Swapping residues in an antibody against RDO1

The starting design is an antibody Fv whose heavy (VH) and light (VL) chains both rest against the VOC domain of RDO1, a glyoxalase domain-containing protein from Mycosarcoma maydis. Every structure and outcome here is computed, not measured.

Target: SLDHLVITCHDMDKTIDFYTRLGMSVVQFGQGRKALEFGSQKINLHQKGKEFEPKALVPQPGSQDLCFVIHDSIADAQKHLQEHGIQVVEGPVKRTGAVGPILSIYVRDPDNNLIELSSY

Starting design: VH: QVQLVQSGAEVKKPGASVKVSCKASGYTFFFLVIHWVRQAPGQGLEWMGWIDPLLGKANYAQKVQGRVTMTADTSTSTAYMDLRSLRSDDTAVYYCARNNPYNGGFVWGQGTTVTVSS VL: DIVMTQTPLSLSVTPGQPASISCKSSQSTDDEDDDSTVYWYLQKPGQPPQLLIYEISNRASGVPDRFSGSGSGTDFTLKISRVEAEDVGIYYCMQRTFRLVTFGQGTKVEIK

Predicted starting complex, target first:
């Protein structure tokens, strides 16, 4: 299974603020490195221009297009996003998930990564 | 603003099972992991494990491995801890907890007292 | 598995005097691959634990500045610069490696 991924961001504080408002938890590890926990998985964060080695060949902020499955209704997720000042940029719309149909909404993080929240 | 509300006290005999519930409210449920921690009378805190409702995945502390099952019902935003083959040393207050997204510290439920006596 | 050892297990303090509680990890978790961090909780009688310090040295919201945390490697410390009557209870350290959690045995703090 996927244990974690790495996202490179321009502004670490803005990125952490966004994902914690989304519902993830920030943790520090190693020598001041940051990660975002969600469920039993995580996203390790790199600062653009100060990435930890080894790194992706082109660690470009804004290059991510990610889908997270949620257990809440999409209506409840939309209420959460509104309460936390996160604009839904598309949806609710029907999409094809890995194991069947999903209902999705989309948001943008501070580097304009595309973040999909989906419910089966 | 996360609230975790647990089921009420239980009295059980040795060999029975107990199932404690933990309902999450006041926060979206979609990135939760629920930890379970117990505390025997006059004793310290003992971590029992966690349930990831998103993946349906649980991880258990070695001491309780084989006797505990942690589950979740996402439609009711409720996590459950089922402890089987109860012994008198399972008498404890059982807490559920989740991480605060901003600081990572536990936000605790109110606790559920389970008493195991013959 | 990591074991967290607290010392002392009991502490009797004159009001207004400082207190110090130590927490030691059984494993030295080094450098760049070390995911572990330490939290401190206070448990008052009949209540769930409440967070005092997160990630070694940061005070949680609403926690007075007389509480401070420090440490690195295997050694971590909670200090109370001036103990007050409301500080009575059992203090726990908690080491966390992402979703894995270990508590110290607790330190009972009393006013004498």
């Amino acid at each position: 299974s996927l244990d974690h991924l790495v996202i490179t961001c321009h502004d670490m504080d803005k990125t952490i603020d966004f994902y914690t408002r989304l519902g993830m938890s920030v943790v520090q590890f190693g020598q001041g490195r940051k990660a975002l926990e969600f469920g039993s998985q995580k996203i390790n964060l790199h600062q653009k221009g100060k990435e930890f080695e080894p790194k992706a060949l082109v660690p470009q902020p804004g290059s991510q297009d990610l889908c997270f499955v949620i257990h809440d209704s999409i209506a409840d997720a939309q209420k959460h996003l509104q309460e936390h000042g996160i604009q839904v940029v598309e949806g609710p719309v029907k999409r094809t998930g890995a194991v069947g149909p999903i209902l999705s909404i989309y948001v943008r993080d501070p580097d304009n990564n595309l973040i999909e929240l989906s419910s089966y | 603003q996360v609230q975790l509300v647990q089921s009420g006290a239980e009295v059980k005999k040795p060999g029975a099972s107990v199932k404690v519930s933990c309902k999450a409210s006041g926060y979206t449920f979609f990135f939760l992991v629920i930890h379970w921690v117990r505390q025997a009378p006059g004793q310290g805190l003992e971590w029992m494990g966690w349930i990831d409702p998103l993946l349906g995945k649980a991880n258990y502390a070695q001491k309780v491995q084989g006797r505990v099952t942690m589950t979740a019902d996402t439609s009711t935003s409720t996590a459950y801890m089922d402890l089987r083959s109860l012994r008198s040393d399972d008498t404890a207050v059982y807490y559920c907890a989740r991480n605060n997204p901003y600081n990572g510290g536990f936000v605790w439920g109110q606790g559920t007292t389970v008493t195991v006596s013959s | 598995d990591i074991v967290m050892t607290q010392t002392p297990l009991s502490l009797s303090v004159t009001p207004g005097q400082p207190a110090s509680i130590s927490c030691k990890s059984s494993q030295s978790t080094d450098d760049e691959d070390d995911d572990s961090t330490v939290y401190w909780y206070l448990q008052k009688p009949g209540q769930p634990p409440q967070l005092l310090i997160y990630e070694i040295s940061n005070r949680a919201s609403g926690v007075p500045d007389r509480f401070s945390g420090s440490g690195s490697g295997t050694d971590f410390t909670l200090k109370i610069s001036r103990v007050e009557a409301e500080d009575v209870g059992i203090y726990y350290c908690m080491q966390r490696t992402f979703r894995l959690v270990t508590f110290g045995q607790g330190t009972k703090v009393e006013i004498k």

Numbering runs sequentially along each chain. Binder residues carry VH or VL, and unlabelled residues are the target's.

VH F30 and VH F31 cover a nonpolar patch that includes L22, M24, F38 and I70. VH D52 hydrogen-bonds to S40, and VH P101 pairs backbones with V26. VL F98 lies against V27 and F29, while VL R96 and VL R99 form salt bridges with E37. Each variant is built on the current lead, initially this design, and compared with it.

Q: VL D34 shares a backbone hydrogen bond with G30. Is the VL D34N variant predicted to bind more tightly or more loosely?

A: Neither; predicted affinity is about the same, and the swap is not kept. The asparagine finds no stable contact and the antibody shifts, with VH Q1 reaching H80 and H84. Gains may offset losses.

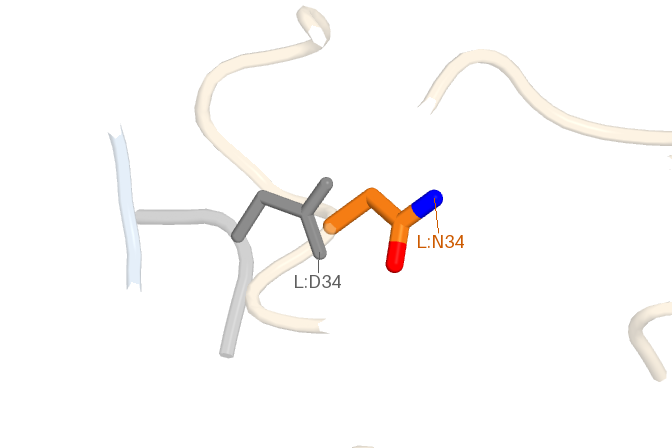
VL D34N, with the old side chain gray and the new one orange; target residues, blue in close-ups, are too distant to appear here. These views use one predicted model apiece and draw its polar contacts as dashes; the description keeps to bonds found in a majority of the models.

Q: VH T28 grazes D72, while VH L54 rests on V69, I70 and H71. After VH T28L and VH L54G, does predicted binding go down?

A: No, it is predicted to go up, and this variant becomes the current lead. VH L28 lies against D72, A77 and H80, while VH G54 hardly reaches H71. Added nonpolar surface at one site and reduced bulk at the other may work together.

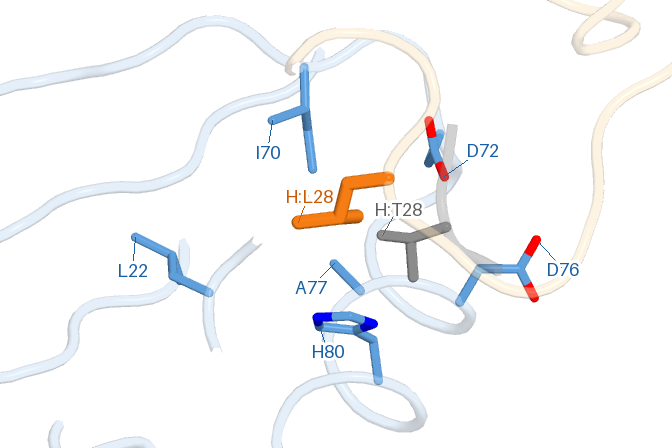
VH T28L beside target D72, A77 and H80.

Q: VH L28 meets D72, A77 and H80; VH F31 covers G23, M24, F38 and I70; VH P101 touches T20 and V26. Do VH L28T, VH F31L and VH P101N reduce predicted affinity?

A: No, predicted affinity seems steady, so the lead stays. The threonine loses most contact and the leucine side chain touches only G23, but the asparagine hydrogen-bonds to the G23 and M24 backbone. These bonds may repay the lost packing.

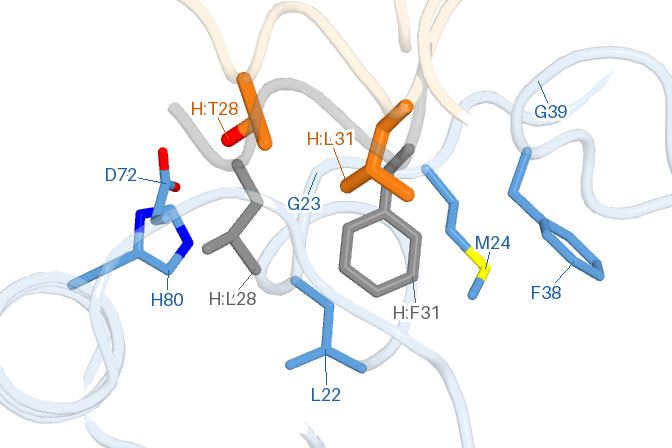
VH F31L and VH L28T with target G23, M24, F38, D72 and H80.

Q: Starting from those same contacts, could VH L28T, VH F31A and VH P101N give a tighter modelled hold?

A: No, the modelled hold stays similar, and the lead is unchanged. The alanine touches H71 instead of the nonpolar patch, the threonine bonds to D72, and the asparagine bonds to S25. The aromatic ring appears dispensable in this company.

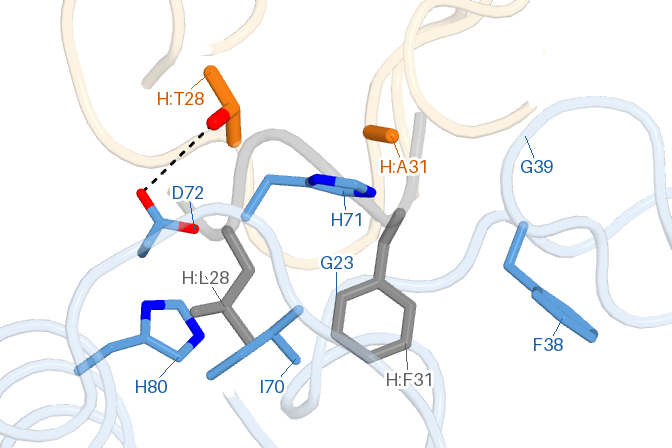
VH F31A and VH L28T with target G23, F38, H71 and D72.

Q: VH L28 sits by D72, A77 and H80, VH F30 lies along V69 to H71, and the VL D30 backbone bonds to Q31. With VH L28N, VH F30S and VL D30N, is predicted binding tighter or looser?

A: Neither; it roughly matches the lead in the prediction, and none is kept. VH N28 and VH S30 bond to the backbones of L22 and H71 respectively, while VL N30 has no lasting partner. Polar contacts perhaps substitute for nonpolar ones.

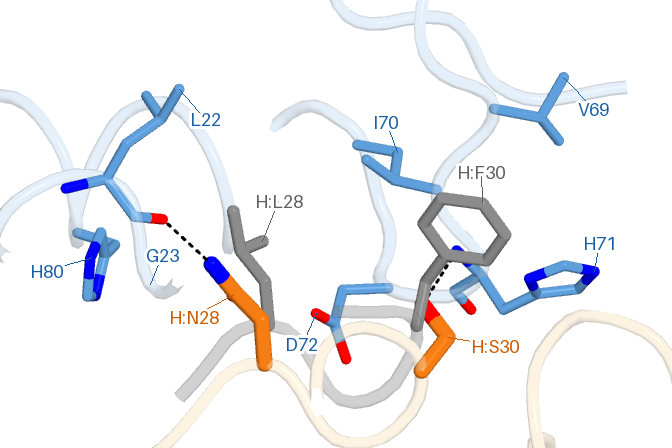
VH F30S and VH L28N near target L22, I70, H71 and D72.

Q: VH V33 touches G39, VH L28 meets D72, A77 and H80, and VH P101 meets T20 and V26. After VH L28T, VH V33A and VH P101N, does computed binding fall?

A: No, computed binding stays level, and the lead stands. The asparagine bonds to S25 and keeps the V26 pairing, the threonine touches only D72, and the alanine just brushes G39. A new bond may again balance reduced packing.

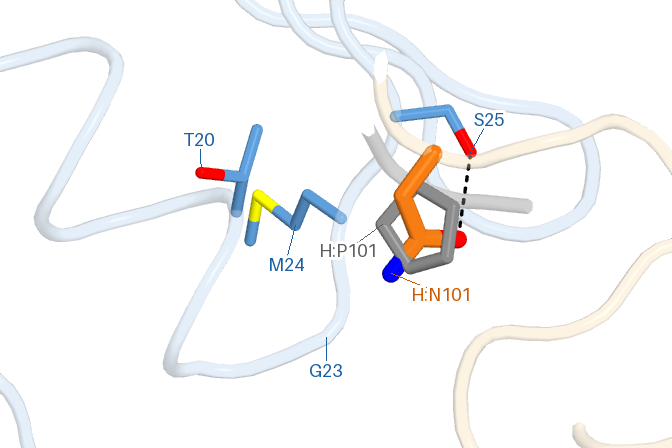
VH P101N beside target T20, G23, M24 and S25.

Q: VH Y27 skims D72 and H80, while VH D52 bonds to both the side chain and backbone of S40. Do VH Y27M and VH D52Y reduce predicted affinity?

A: Yes, predicted affinity decreases, and both are dropped. The methionine touches G23. The tyrosine lies on F38 and G39 without the S40 bonds, and VH W50 also loses S40. A bulky ring probably fits poorly where a small carboxylate accepts hydrogen bonds, though either swap could be responsible.

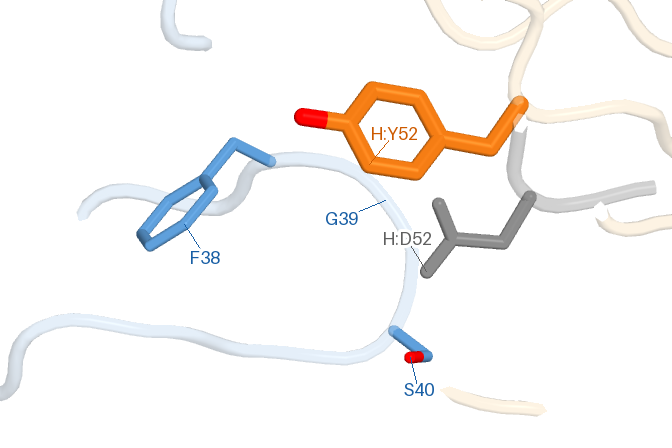
VH D52Y with target F38, G39 and S40.

Q: VH F31 covers the nonpolar patch, VH N100 grazes S25, and VL F98 rests on E37, S40 and K42. Could VH F31I, VH N100H and VL F98R tighten the modelled hold?

A: No, the modelled hold is much the same, so the lead remains. The isoleucine meets L22, G23 and M24, the histidine's backbone bonds to S25, and the arginine bonds to the S40 and Q41 backbone. Together they seem to make up for the two lost phenyl rings.

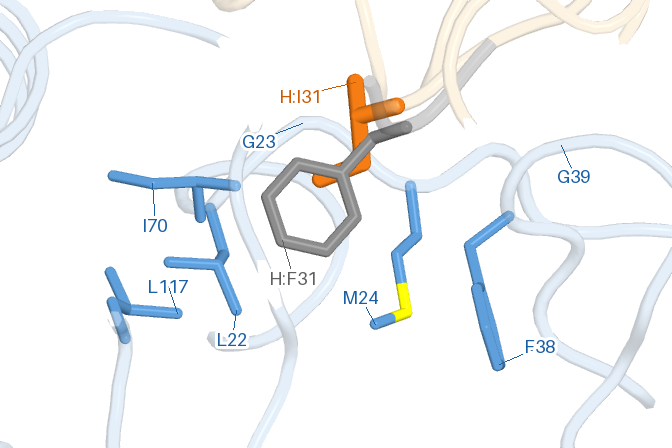
VH F31I among target L22, G23, M24 and F38.

Q: VH G54 has only a glancing contact with H71. Is the VH G54L variant, which restores the starting residue, a tighter or looser binder in the prediction?

A: Far looser, as predicted, so glycine stays. No reliable binding arrangement emerges, leaving no contacts to interpret. Leucine fits here in the starting design, which has VH T28, so perhaps the interface cannot accommodate it together with VH L28.

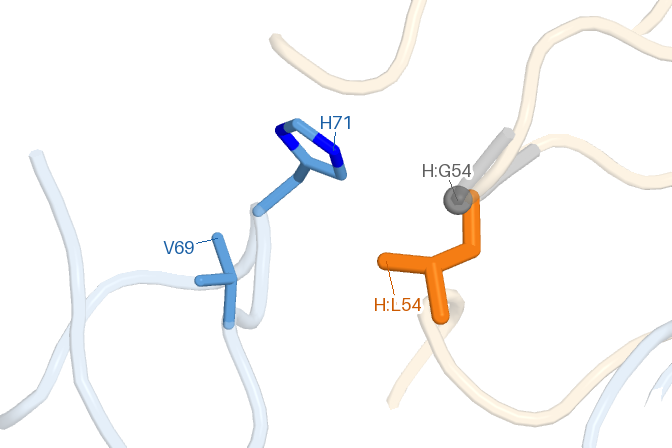
VH G54L near target V69 and H71.

Q: VH F31 contacts G23, M24, F38 and I70 and pairs backbones with G39. After VH F31Q alone, does predicted binding go down?

A: Yes, predicted binding goes down, and the swap is discarded. The glutamine touches only H71, and VH L28 loses its packing. A polar amide probably suits this patch poorly. The tolerated leucine, isoleucine and alanine are all nonpolar, although each has companion swaps that may compensate.

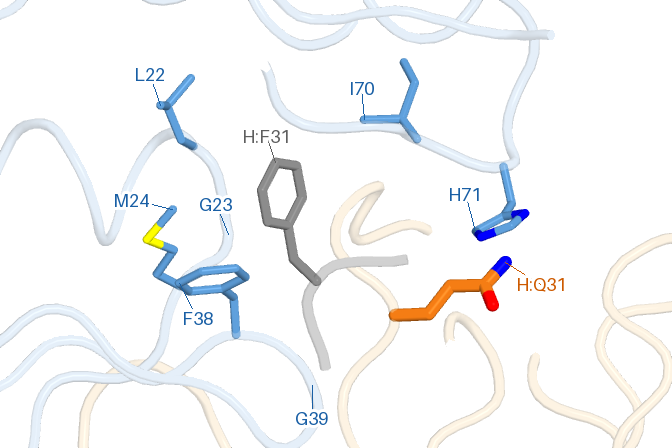
VH F31Q with target M24, F38, I70 and H71.

Q: VH F31 sits on that patch, VH V33 on G39, and VH P101 on T20 and V26. Do VH F31L, VH V33A and VH P101N reduce predicted affinity?

A: No, predicted affinity increases, and this variant becomes the current lead. The leucine touches G23 and keeps the G39 bond, the alanine skims G39, and the asparagine bonds to the G23 and M24 backbone while still pairing with V26. Earlier pairs of these swaps only break even alongside VH L28T, so retaining VH L28 may matter, but no single swap can take the credit.

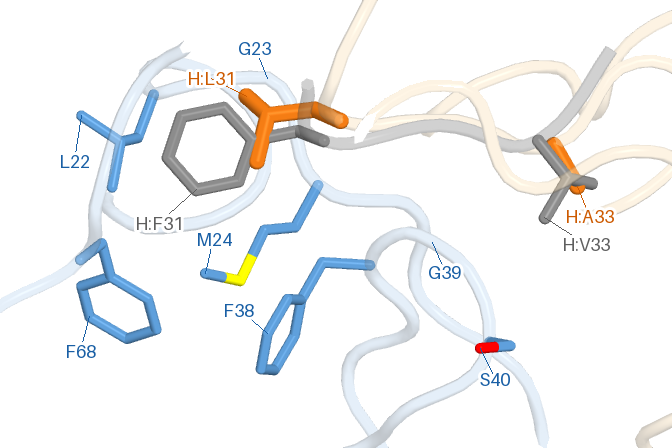
VH F31L and VH V33A with target G23, M24, F38, G39 and S40.

Q: VL D35 only brushes F29 and G30. Could VL D35E give a tighter modelled hold?

A: Yes, the modelled hold is tighter, and the swap joins the lead. The glutamate, one carbon longer, merely grazes G30 and Q31, so its own contacts do not explain the gain. The effect may be indirect, since VL D33 now rests on F29 and VH N99 bonds to S25.

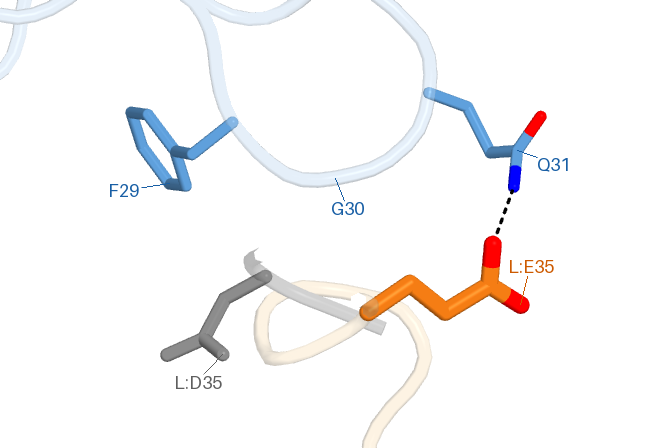
VL D35E near target F29, G30 and Q31.

Q: VH N101 bonds to the backbones of G23, M24 and V26. Is the VH N101Q variant predicted to be tighter or looser?

A: It is predicted to be much looser, and asparagine stays. The glutamine keeps those bonds and adds one to T20, so local contacts do not explain the drop. Its extra length may displace the antibody, as VH L28 loses D72, VH L32 loses M24, and VH T74 loses its bond to H71.

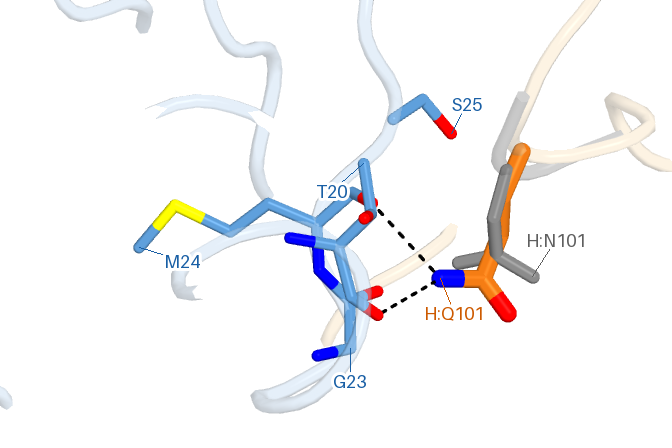
VH N101Q beside target T20, G23, M24 and S25.

Q: VH F30 lies on I70, H71 and D72, and VH N99 bonds to S25 and E37. After VH F30L and VH N99T, does computed binding fall?

A: Yes, computed binding falls sharply, and neither is kept. The antibody cannot be placed with confidence. The leucine may cover too little surface, or the threonine may be too short to reach both partners; their effects cannot be separated.

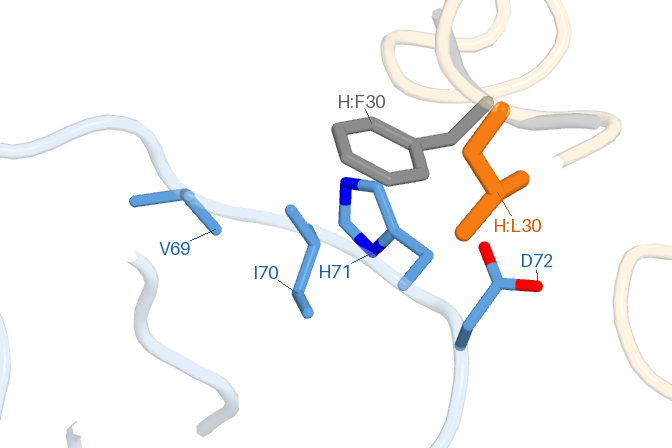
VH F30L with target V69, I70, H71 and D72.

The best design carries VH T28L, VH F31L, VH V33A, VH L54G, VH P101N and VL D35E. It is predicted to bind far better than the start, with a confidently modelled interface.

Final design: VH: QVQLVQSGAEVKKPGASVKVSCKASGYLFFLLAIHWVRQAPGQGLEWMGWIDPGLGKANYAQKVQGRVTMTADTSTSTAYMDLRSLRSDDTAVYYCARNNNYNGGFVWGQGTTVTVSS VL: DIVMTQTPLSLSVTPGQPASISCKSSQSTDDEDDESTVYWYLQKPGQPPQLLIYEISNRASGVPDRFSGSGSGTDFTLKISRVEAEDVGIYYCMQRTFRLVTFGQGTKVEIK

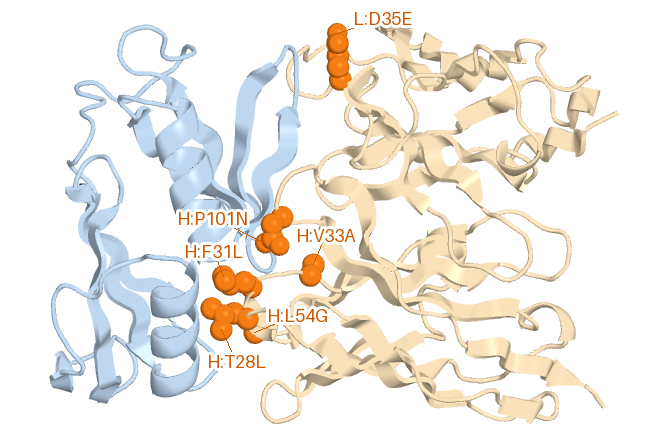
The final complex, with the target pale blue, the binder pale orange and side chains that differ from the start as orange spheres.

Against this target, the predictions favor nonpolar packing combined with hydrogen bonds to exposed backbone. The packing comes from VH L28 on D72 and H80, VH F30 along I70 to D72, a nonpolar residue at VH 31 near G23, and VL F98 by V27 and F29, although several combinations that replace these break even. Short polar side chains supply key bonds: VH D52 to S40, VH N99 to S25 and E37, and VH N101 to G23 and M24. The predictions also favor glycine at VH 54 and, for less clear reasons, glutamate at VL 35.

They disfavor glutamine at VH 31 or VH 101, leucine at VH 54 alongside VH L28, and two pairs whose members are untested alone: VH Y27M with VH D52Y, and VH F30L with VH N99T.